User: The site on PhzB, a phenazine biosynthesis protein from Pseudomonas aeruginosa, mixes aromatic and aliphatic side chains with polar and charged ones. How can a 72-residue minibinder cover the greasy parts without stranding polar groups away from water?

Target: MPDTTNPIGFTDANELREKNRATVEKYMNTKGQDRLRRHELFVEDGSGGLWTTDTGSPIVIRGKDKLAEHAVWSLKCFPDWEWYNINIFGTDDPNHFWVECDGHGKILFPGYPEGYYENHFLHSFELEDGKIKRNREFMNVFQQLR

Starting binder: EIKIDIFAAFLAFSQIINKDDSKVTREDLENMDLKDITLIKEDGRRVTFLLRLKNPDGSIRKVYISAPLYNL

Computed backbone of the complex, before any changes:
Amino acid sequence: MPDTTNPIGFTDANELREKNRATVEKYMNTKGQDRLRRHELFVEDGSGGLWTTDTGSPIVIRGKDKLAEHAVWSLKCFPDWEWYNINIFGTDDPNHFWVECDGHGKILFPGYPEGYYENHFLHSFELEDGKIKRNREFMNVFQQLR
Amino acid sequence: EIKIDIFAAFLAFSQIINKDDSKVTREDLENMDLKDITLIKEDGRRVTFLLRLKNPDGSIRKVYISAPLYNL
Repeated sequence: MPDTTNPIGFTDANELREKNRATVEKYMNTKGQDRLRRHELFVEDGSGGLWTTDTGSPIVIRGKDKLAEHAVWSLKCFPDWEWYNINIFGTDDPNHFWVECDGHGKILFPGYPEGYYENHFLHSFELEDGKIKRNREFMNVFQQLR
Repeated sequence: EIKIDIFAAFLAFSQIINKDDSKVTREDLENMDLKDITLIKEDGRRVTFLLRLKNPDGSIRKVYISAPLYNL
């Protein structure tokens, strides 16, 4: 039997990087009702969270099921939220990406008039074979404080 | 009248539903309208919400939930 193994191995890191980048692009471009399926981009025990909080402790959502529940809630409060001005940056690690972006949309909560929220963000993504292990969101807190 | 910022209210409520032992189920969230939530009380450190949630048999249950308030 001829040997069919491929001796050229260094393209595997580039293929992994491309697979992971495609997942980050899907995350950042998910809009509207498709947000209800965004948890599918995560590993089973993956997490997302907000790391810029006024308490100094992140608000972390752990696991695909909790991410799905959070998406139901967040879609009610931010029904038209969109990321824009999206710039995705790879690192020396094919499993780690950073994103610079903006976000905007209506914000709704009972007892409040309809609001409008916009901010500037950094997102960190750590991935495993094309699925998100950990997303960390960093927002501009000065915009929040106004 | 509501004294806290709308984003702070969103974050406070979100902490409750993100907990593993939350009284609010995924089905509750899917069936709930925002109008079914009432902010009852805030004291600068905590906020309390009343939820009017629909049971599978169509009846309504009232659930009181409380959360710490960011931006104290």

Expert: We can explore that by comparing each mutant with the working design, the best so far. All structures, and all verdicts on binding, are computed rather than measured.

User: Binder Leu11 grazes target Leu50 and Ile59, while binder Met32 rests on target Trp73 and hydrogen-bonds through its backbone to Lys76. What about Leu11 to Trp with Met32 to Leu?

Expert: Predicted affinity is higher, and this becomes the working design. Trp11 spreads over target Gly49, Leu50, Ile59 and His70, while Leu32 keeps only the backbone bond. The broad indole probably fills space that leucine leaves open, though the mutations are not tested separately.

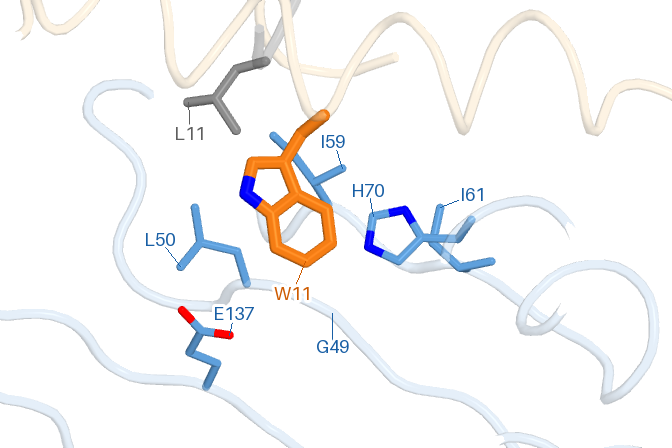
Leu11 to Trp near target Leu50, Ile59 and His70, with the old side chain gray, the new one orange and target residues blue. Throughout, dashed lines are the polar contacts of just the one model drawn; the discussion ignores those that don't recur across predictions.

User: Suppose binder Ala9, touching target Phe109, becomes Thr, and Ile37, touching target Trp73 and Pro110, becomes Gln?

Expert: Computed binding goes down sharply. No reliable pose emerges, so there are no new contacts to read. Both mutations bring polar groups to hydrophobic rings, which may be the trouble.

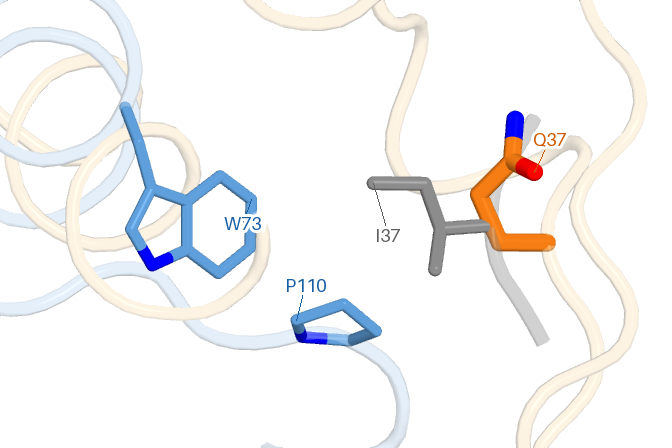
Ile37 to Gln near target Trp73 and Pro110, overlaid on the earlier pose.

User: Binder Ile4 and Ala8 have no stable partners, and Asn18 meets target Ile61 and Lys66. What of Ile4 to Glu, Ala8 to Ile and Asn18 to Thr?

Expert: Together they are predicted to strengthen binding, and all are carried forward. Glu4 lies along target Tyr117, Met139, Gln143 and Gln144, hydrogen-bonding to the Gln144 backbone. Ile8 reaches target Thr53, Asp54 and Met139. Thr18 keeps its neighbors and adds a backbone bond to Lys66. Engaging idle helix positions plausibly helps, but no single mutation can take the credit.

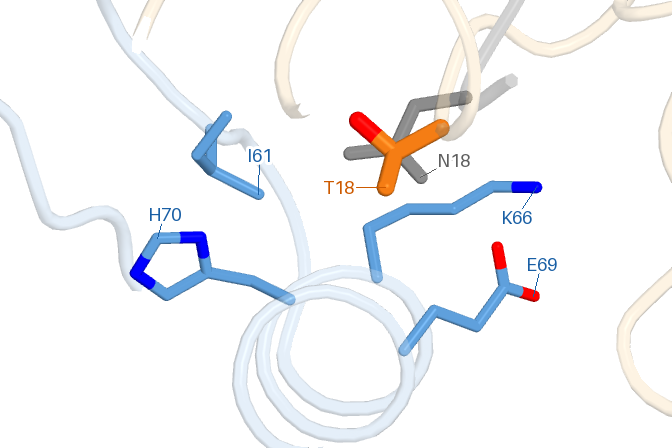
Asn18 to Thr beside target Ile61, Lys66, Glu69 and His70.

User: From there, what about Glu4 to Leu, with Arg26 to Tyr? The binder's arginine only skims target Ala68, Glu69 and Val72.

Expert: This is expected to be a weaker binder. Tyr26 settles against those same residues, but Leu4 retains just target Met139 and Gln144, without the hydrogen bond. That polar link may be worth more than the added packing.

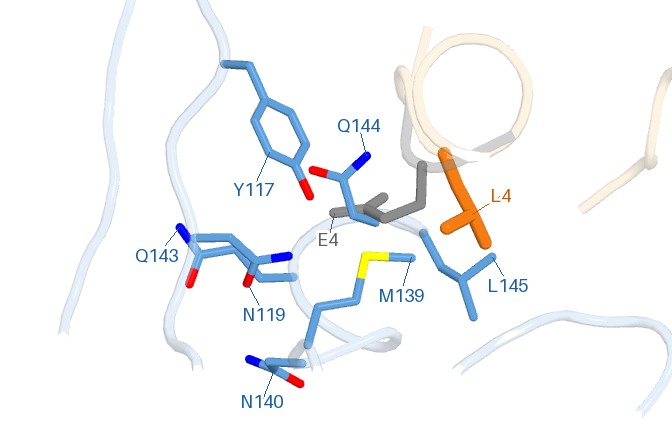
Glu4 to Leu near target Tyr117, Met139, Gln143 and Gln144.

User: And Glu4 to Tyr at that same patch, plus Phe49 to Tyr, where the binder leans on target Phe109?

Expert: Predicted affinity is lower. Tyr4 trades the glutamate's partners for target Val141, while Tyr49 still meets Phe109. Either the lost contacts or the added hydroxyl at position 49 could be responsible.

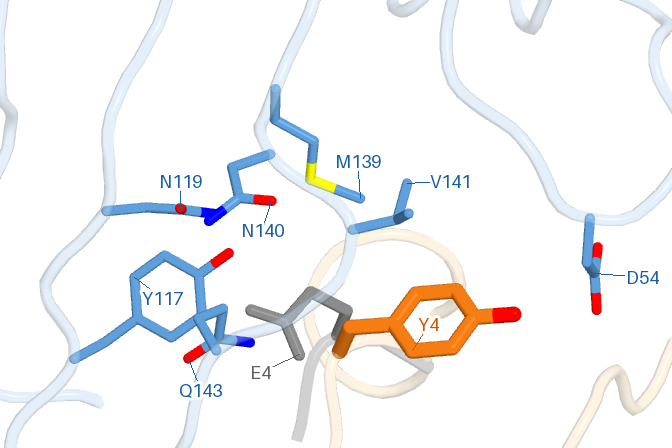
Glu4 to Tyr near target Met139, Val141 and Gln143.

User: Take Glu4 to Asp, Phe7 to Leu and Leu34 to Glu. Binder Phe7 contacts target Leu50, Phe78, Tyr117, Phe121 and Met139; binder Leu34 contacts target Trp73, Lys76, Leu108 and Pro110.

Expert: The set is predicted to diminish binding greatly, and the binder shifts. Asp4 keeps only target Gln144, Leu7 keeps Tyr117 and Met139, and Glu34 has no stable partner. A carboxylate on the largely greasy patch around position 34 is a plausible culprit, though it is not isolated.

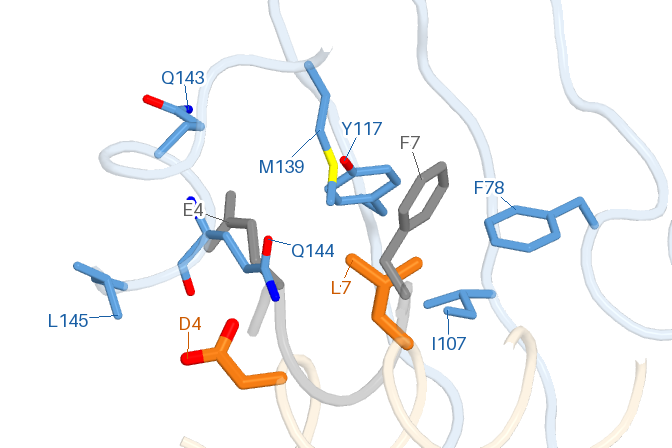
Phe7 to Leu and Glu4 to Asp near target Phe78, Tyr117, Met139 and Gln144.

User: Binder Phe10 nestles among target His70, Trp73, Ser74, Cys77 and Phe78. Binder Thr18 meets target Ile61 and Lys66, and binder Tyr70 meets target Asp54 and Thr55. What about Phe10 to Met, Thr18 to Tyr and Tyr70 to His?

Expert: Computed binding falls steeply. Met10 lies against target Cys77, Phe78, Ile107 and Phe109, leaving Trp73 and the backbone bond Phe10 makes to it. Tyr18 gains a hydrogen bond to target His70, while the binder's new His70 hardly reaches Asp54. A flexible methionine may substitute poorly for a flat ring among aromatics.

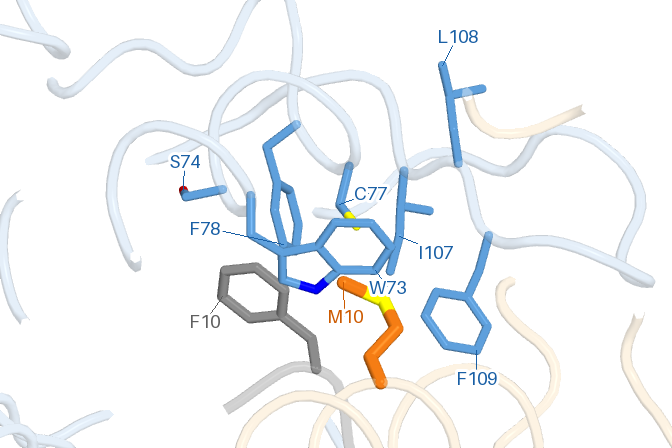
Phe10 to Met near target Trp73, Cys77, Phe78 and Phe109.

User: How about Glu30 to Met with Leu34 to Tyr? Binder Glu30 touches target Val72 and bonds through its backbone to Lys76, which Leu34 also touches.

Expert: Predicted affinity is much lower. Met30 keeps target Val72 but loses the bond. Tyr34 sits on target Leu108, Phe109 and Pro110, away from Trp73 and Lys76. The likely cost is a looser hold on that target helix.

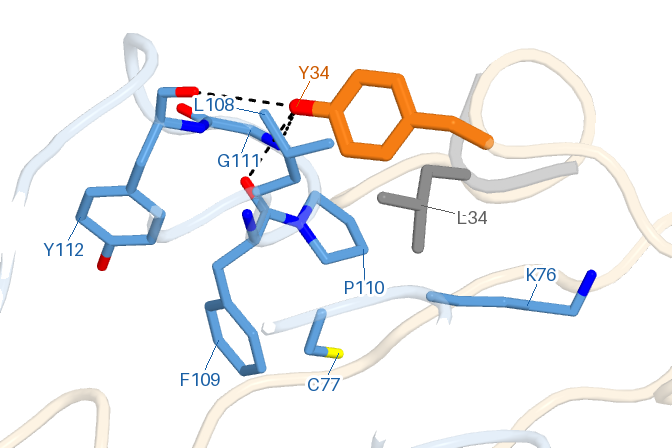
Leu34 to Tyr near target Lys76, Leu108, Phe109 and Pro110.

User: What about Phe7 to Val, in its hydrophobic cluster, with Gln15 to Glu? Binder Gln15 touches target Ile59 and hydrogen-bonds to the Val60 backbone.

Expert: The pair is predicted to boost binding and joins the working design. Val7 touches only target Tyr117 and Met139, and Glu15 keeps Ile59 without the bond, so local contacts do not explain the gain. Elsewhere, binder Glu1 and Lys41 engage target Tyr112, and binder Lys3 reaches Ile107, perhaps reflecting better seating. Leu7 has the same partners as Val7 in a much poorer mutant, so accompanying changes may matter.

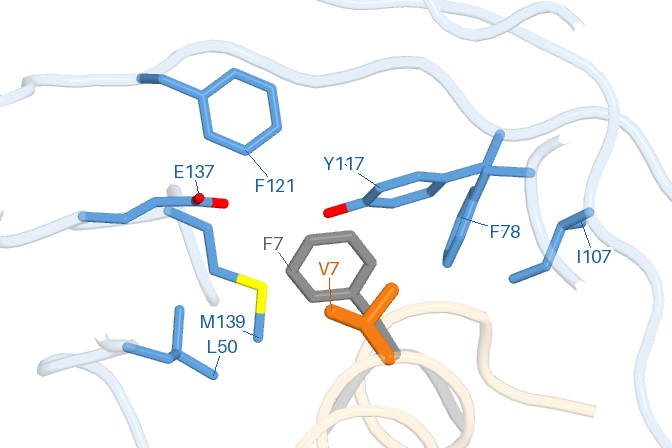
Phe7 to Val near target Phe78, Tyr117, Phe121 and Met139.

User: Binder Phe13 rests on target Trp73, Arg26 skims the same helix, and Asn71 grazes target Asp54. What of Phe13 to Ile, Arg26 to Val and Asn71 to Glu?

Expert: This is expected to be a far weaker binder. Ile13 touches target Trp73 and Phe109, Val26 touches Glu69, and Glu71 finds no partner. Losing ring-to-ring packing could hurt, as could bringing an acid toward target Asp54.

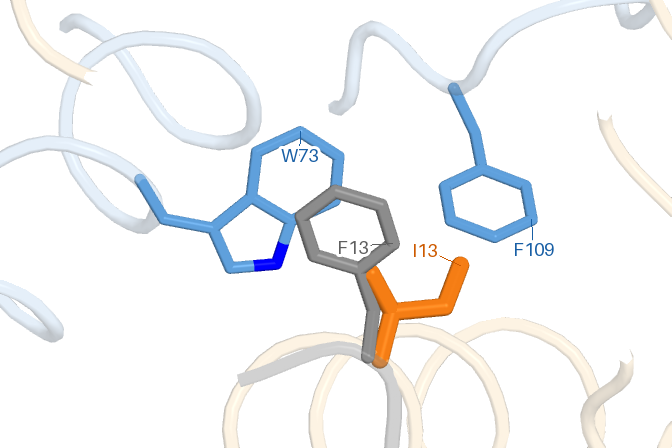
Phe13 to Ile beside target Trp73 and Phe109.

User: And Asp43 to Thr, at a binder position with no stable contact, alongside Phe49 to Tyr by target Phe109?

Expert: Computed binding drops heavily, with no dependable pose. Tyr49 keeps its contact when paired with Tyr4, so the hydroxyl alone may not explain this. Asp43 might support the binder's own loop.

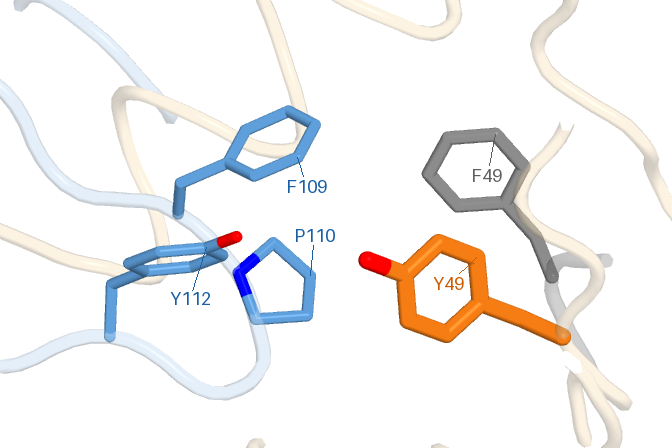
Phe49 to Tyr near target Phe109, Pro110 and Tyr112, overlaid on the earlier pose.

User: What if Phe49 to Tyr comes instead with Glu1 to Met? Binder Glu1 lies against target Tyr112.

Expert: That is predicted to weaken binding severely, again leaving the pose uncertain. Every mutant carrying Tyr49 fares worse, which suggests a hydroxyl is unwelcome here, although it never appears alone.

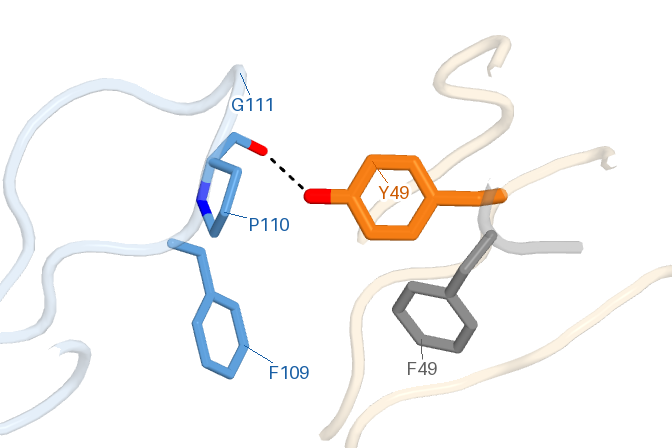
Phe49 to Tyr near target Phe109, Pro110 and Gly111.

User: Binder Ser14 hydrogen-bonds to target His70. What about Ser14 to Gln, with Arg26 to Phe and Asn71 to Arg at those lightly touching positions?

Expert: Predicted affinity is far lower. Gln14 keeps the bond and adds packing on target Ile61, His70 and Trp73. Phe26 covers target Ala68, Glu69 and Val72, and Arg71 has no lasting contact. However, binder Glu1 and Lys3 lose their partners, so extra bulk may unseat the start of the helix.

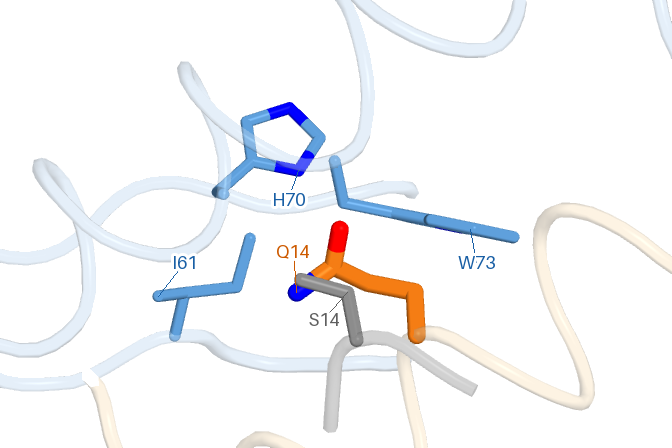
Ser14 to Gln among target Ile61, His70 and Trp73.

User: Consider Ala9 to Gln, against target Phe109, with Ile40 to Val, where the binder has no regular contact.

Expert: Computed binding goes down a long way, and no trustworthy pose remains. As with Thr9, a larger polar side chain may not fit beside Phe109, though both mutants carry another change.

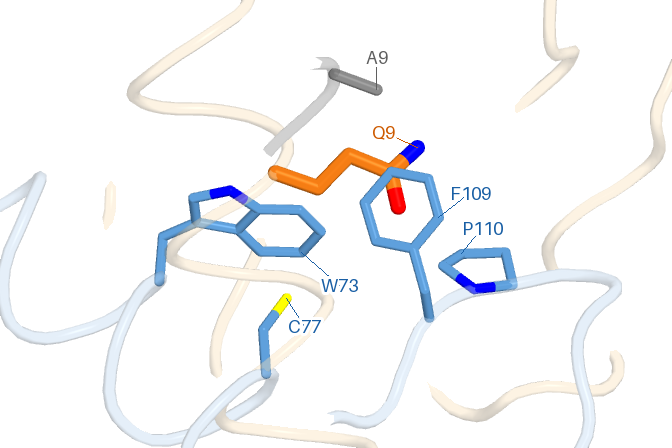
Ala9 to Gln near target Trp73, Cys77 and Phe109, overlaid on the earlier pose.

User: What about Arg26 to Lys and Asn71 to Leu, where the binder brushes target Glu69 and Asp54 respectively?

Expert: These are predicted to diminish binding substantially. Lys26 still only grazes Glu69, but the pose changes and Leu71 lands on target Gly49, Leu50, Ile61 and His70. That is Trp11's patch in the working design, so the new leucine may encourage a competing arrangement.

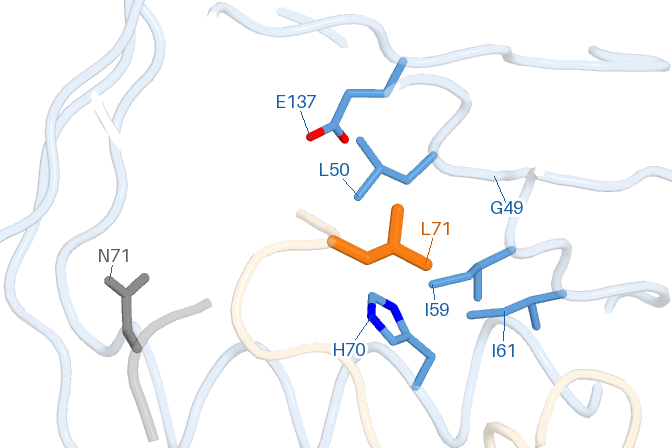
Asn71 to Leu near target Leu50, Ile61 and His70, with the old binder overlaid on the new pose.

User: Binder Lys3 lies on target Ile107 and Tyr117, and Glu15 on target Ile59. What of Lys3 to Asp with Glu15 to Met?

Expert: Predicted affinity is lower. Met15 keeps Ile59, but Asp3 makes no stable contact, and binder Glu1 and Leu72 leave target Tyr112. Aspartate probably lacks the long hydrocarbon stem that lets lysine cover nonpolar surface.

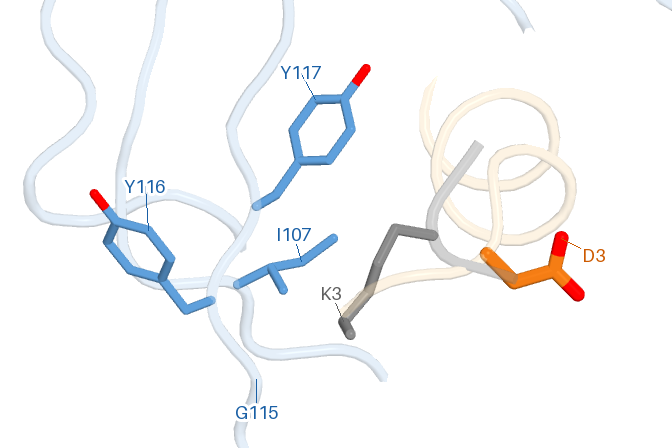
Lys3 to Asp near target Ile107 and Tyr117.

User: And Asp20 to Leu with Ile37 to Val? Binder Asp20 forms a salt bridge with target Lys66, and Ile37 contacts target Trp73 and Pro110.

Expert: The mutant is expected to be a much weaker binder. The pose moves, and neither new residue holds a contact. Leucine cannot pair with a charge, and valine may be too short to reach the rings.

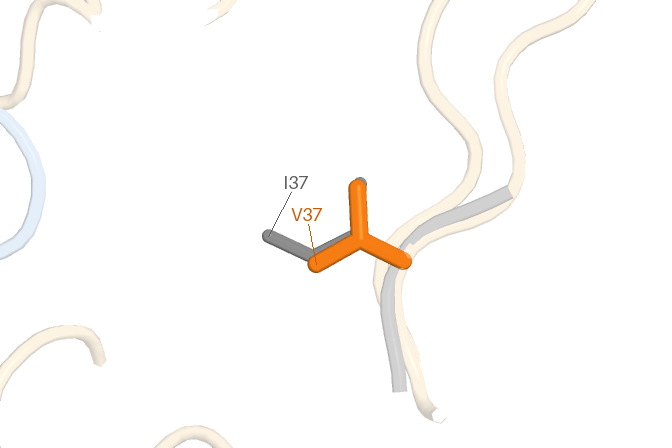
Ile37 to Val, with the old binder overlaid on the new pose and no target residue near enough to draw.

User: Which design comes out best overall?

Expert: The one combining Ile4 to Glu, Phe7 to Val, Ala8 to Ile, Leu11 to Trp, Gln15 to Glu, Asn18 to Thr and Met32 to Leu. Its predicted affinity is far higher than the starting binder's, and its interface is modelled confidently.

Final binder: EIKEDIVIAFWAFSEIITKDDSKVTREDLENLDLKDITLIKEDGRRVTFLLRLKNPDGSIRKVYISAPLYNL

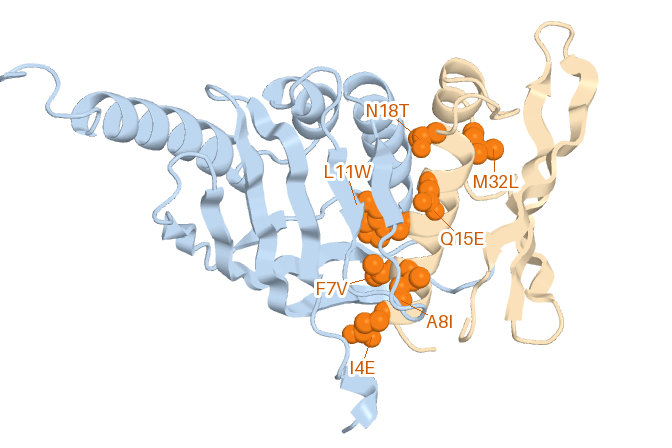
The whole final complex, with the target pale blue, the binder pale orange and side chains that differ from the start as orange spheres.

User: So what does this target want from a binder?

Expert: The predictions favor a first helix with aromatics in the middle: Phe10 and Phe13 on target Trp73, and Trp11 over target Leu50, Ile59 and His70. Around them, they favor small Ala9, compact hydrophobic Val7 and Ile8, and Ser14 bonding to target His70. Binder Leu34, Ile37 and Phe49 supply nonpolar cover across target Trp73, Pro110 and Phe109. At the edges, they favor long-stemmed Lys3, Glu4 hydrogen-bonding near target Gln143, Asp20 paired with target Lys66, and backbone bonds to target Lys76.

They disfavor added polarity at binder positions 9, 34, 37 and 49, shorter side chains at 3 and 37, and a greasy residue at 71. Extra packing at 26 never comes with a predicted gain. Since the mutations come in groups, each preference remains an inference.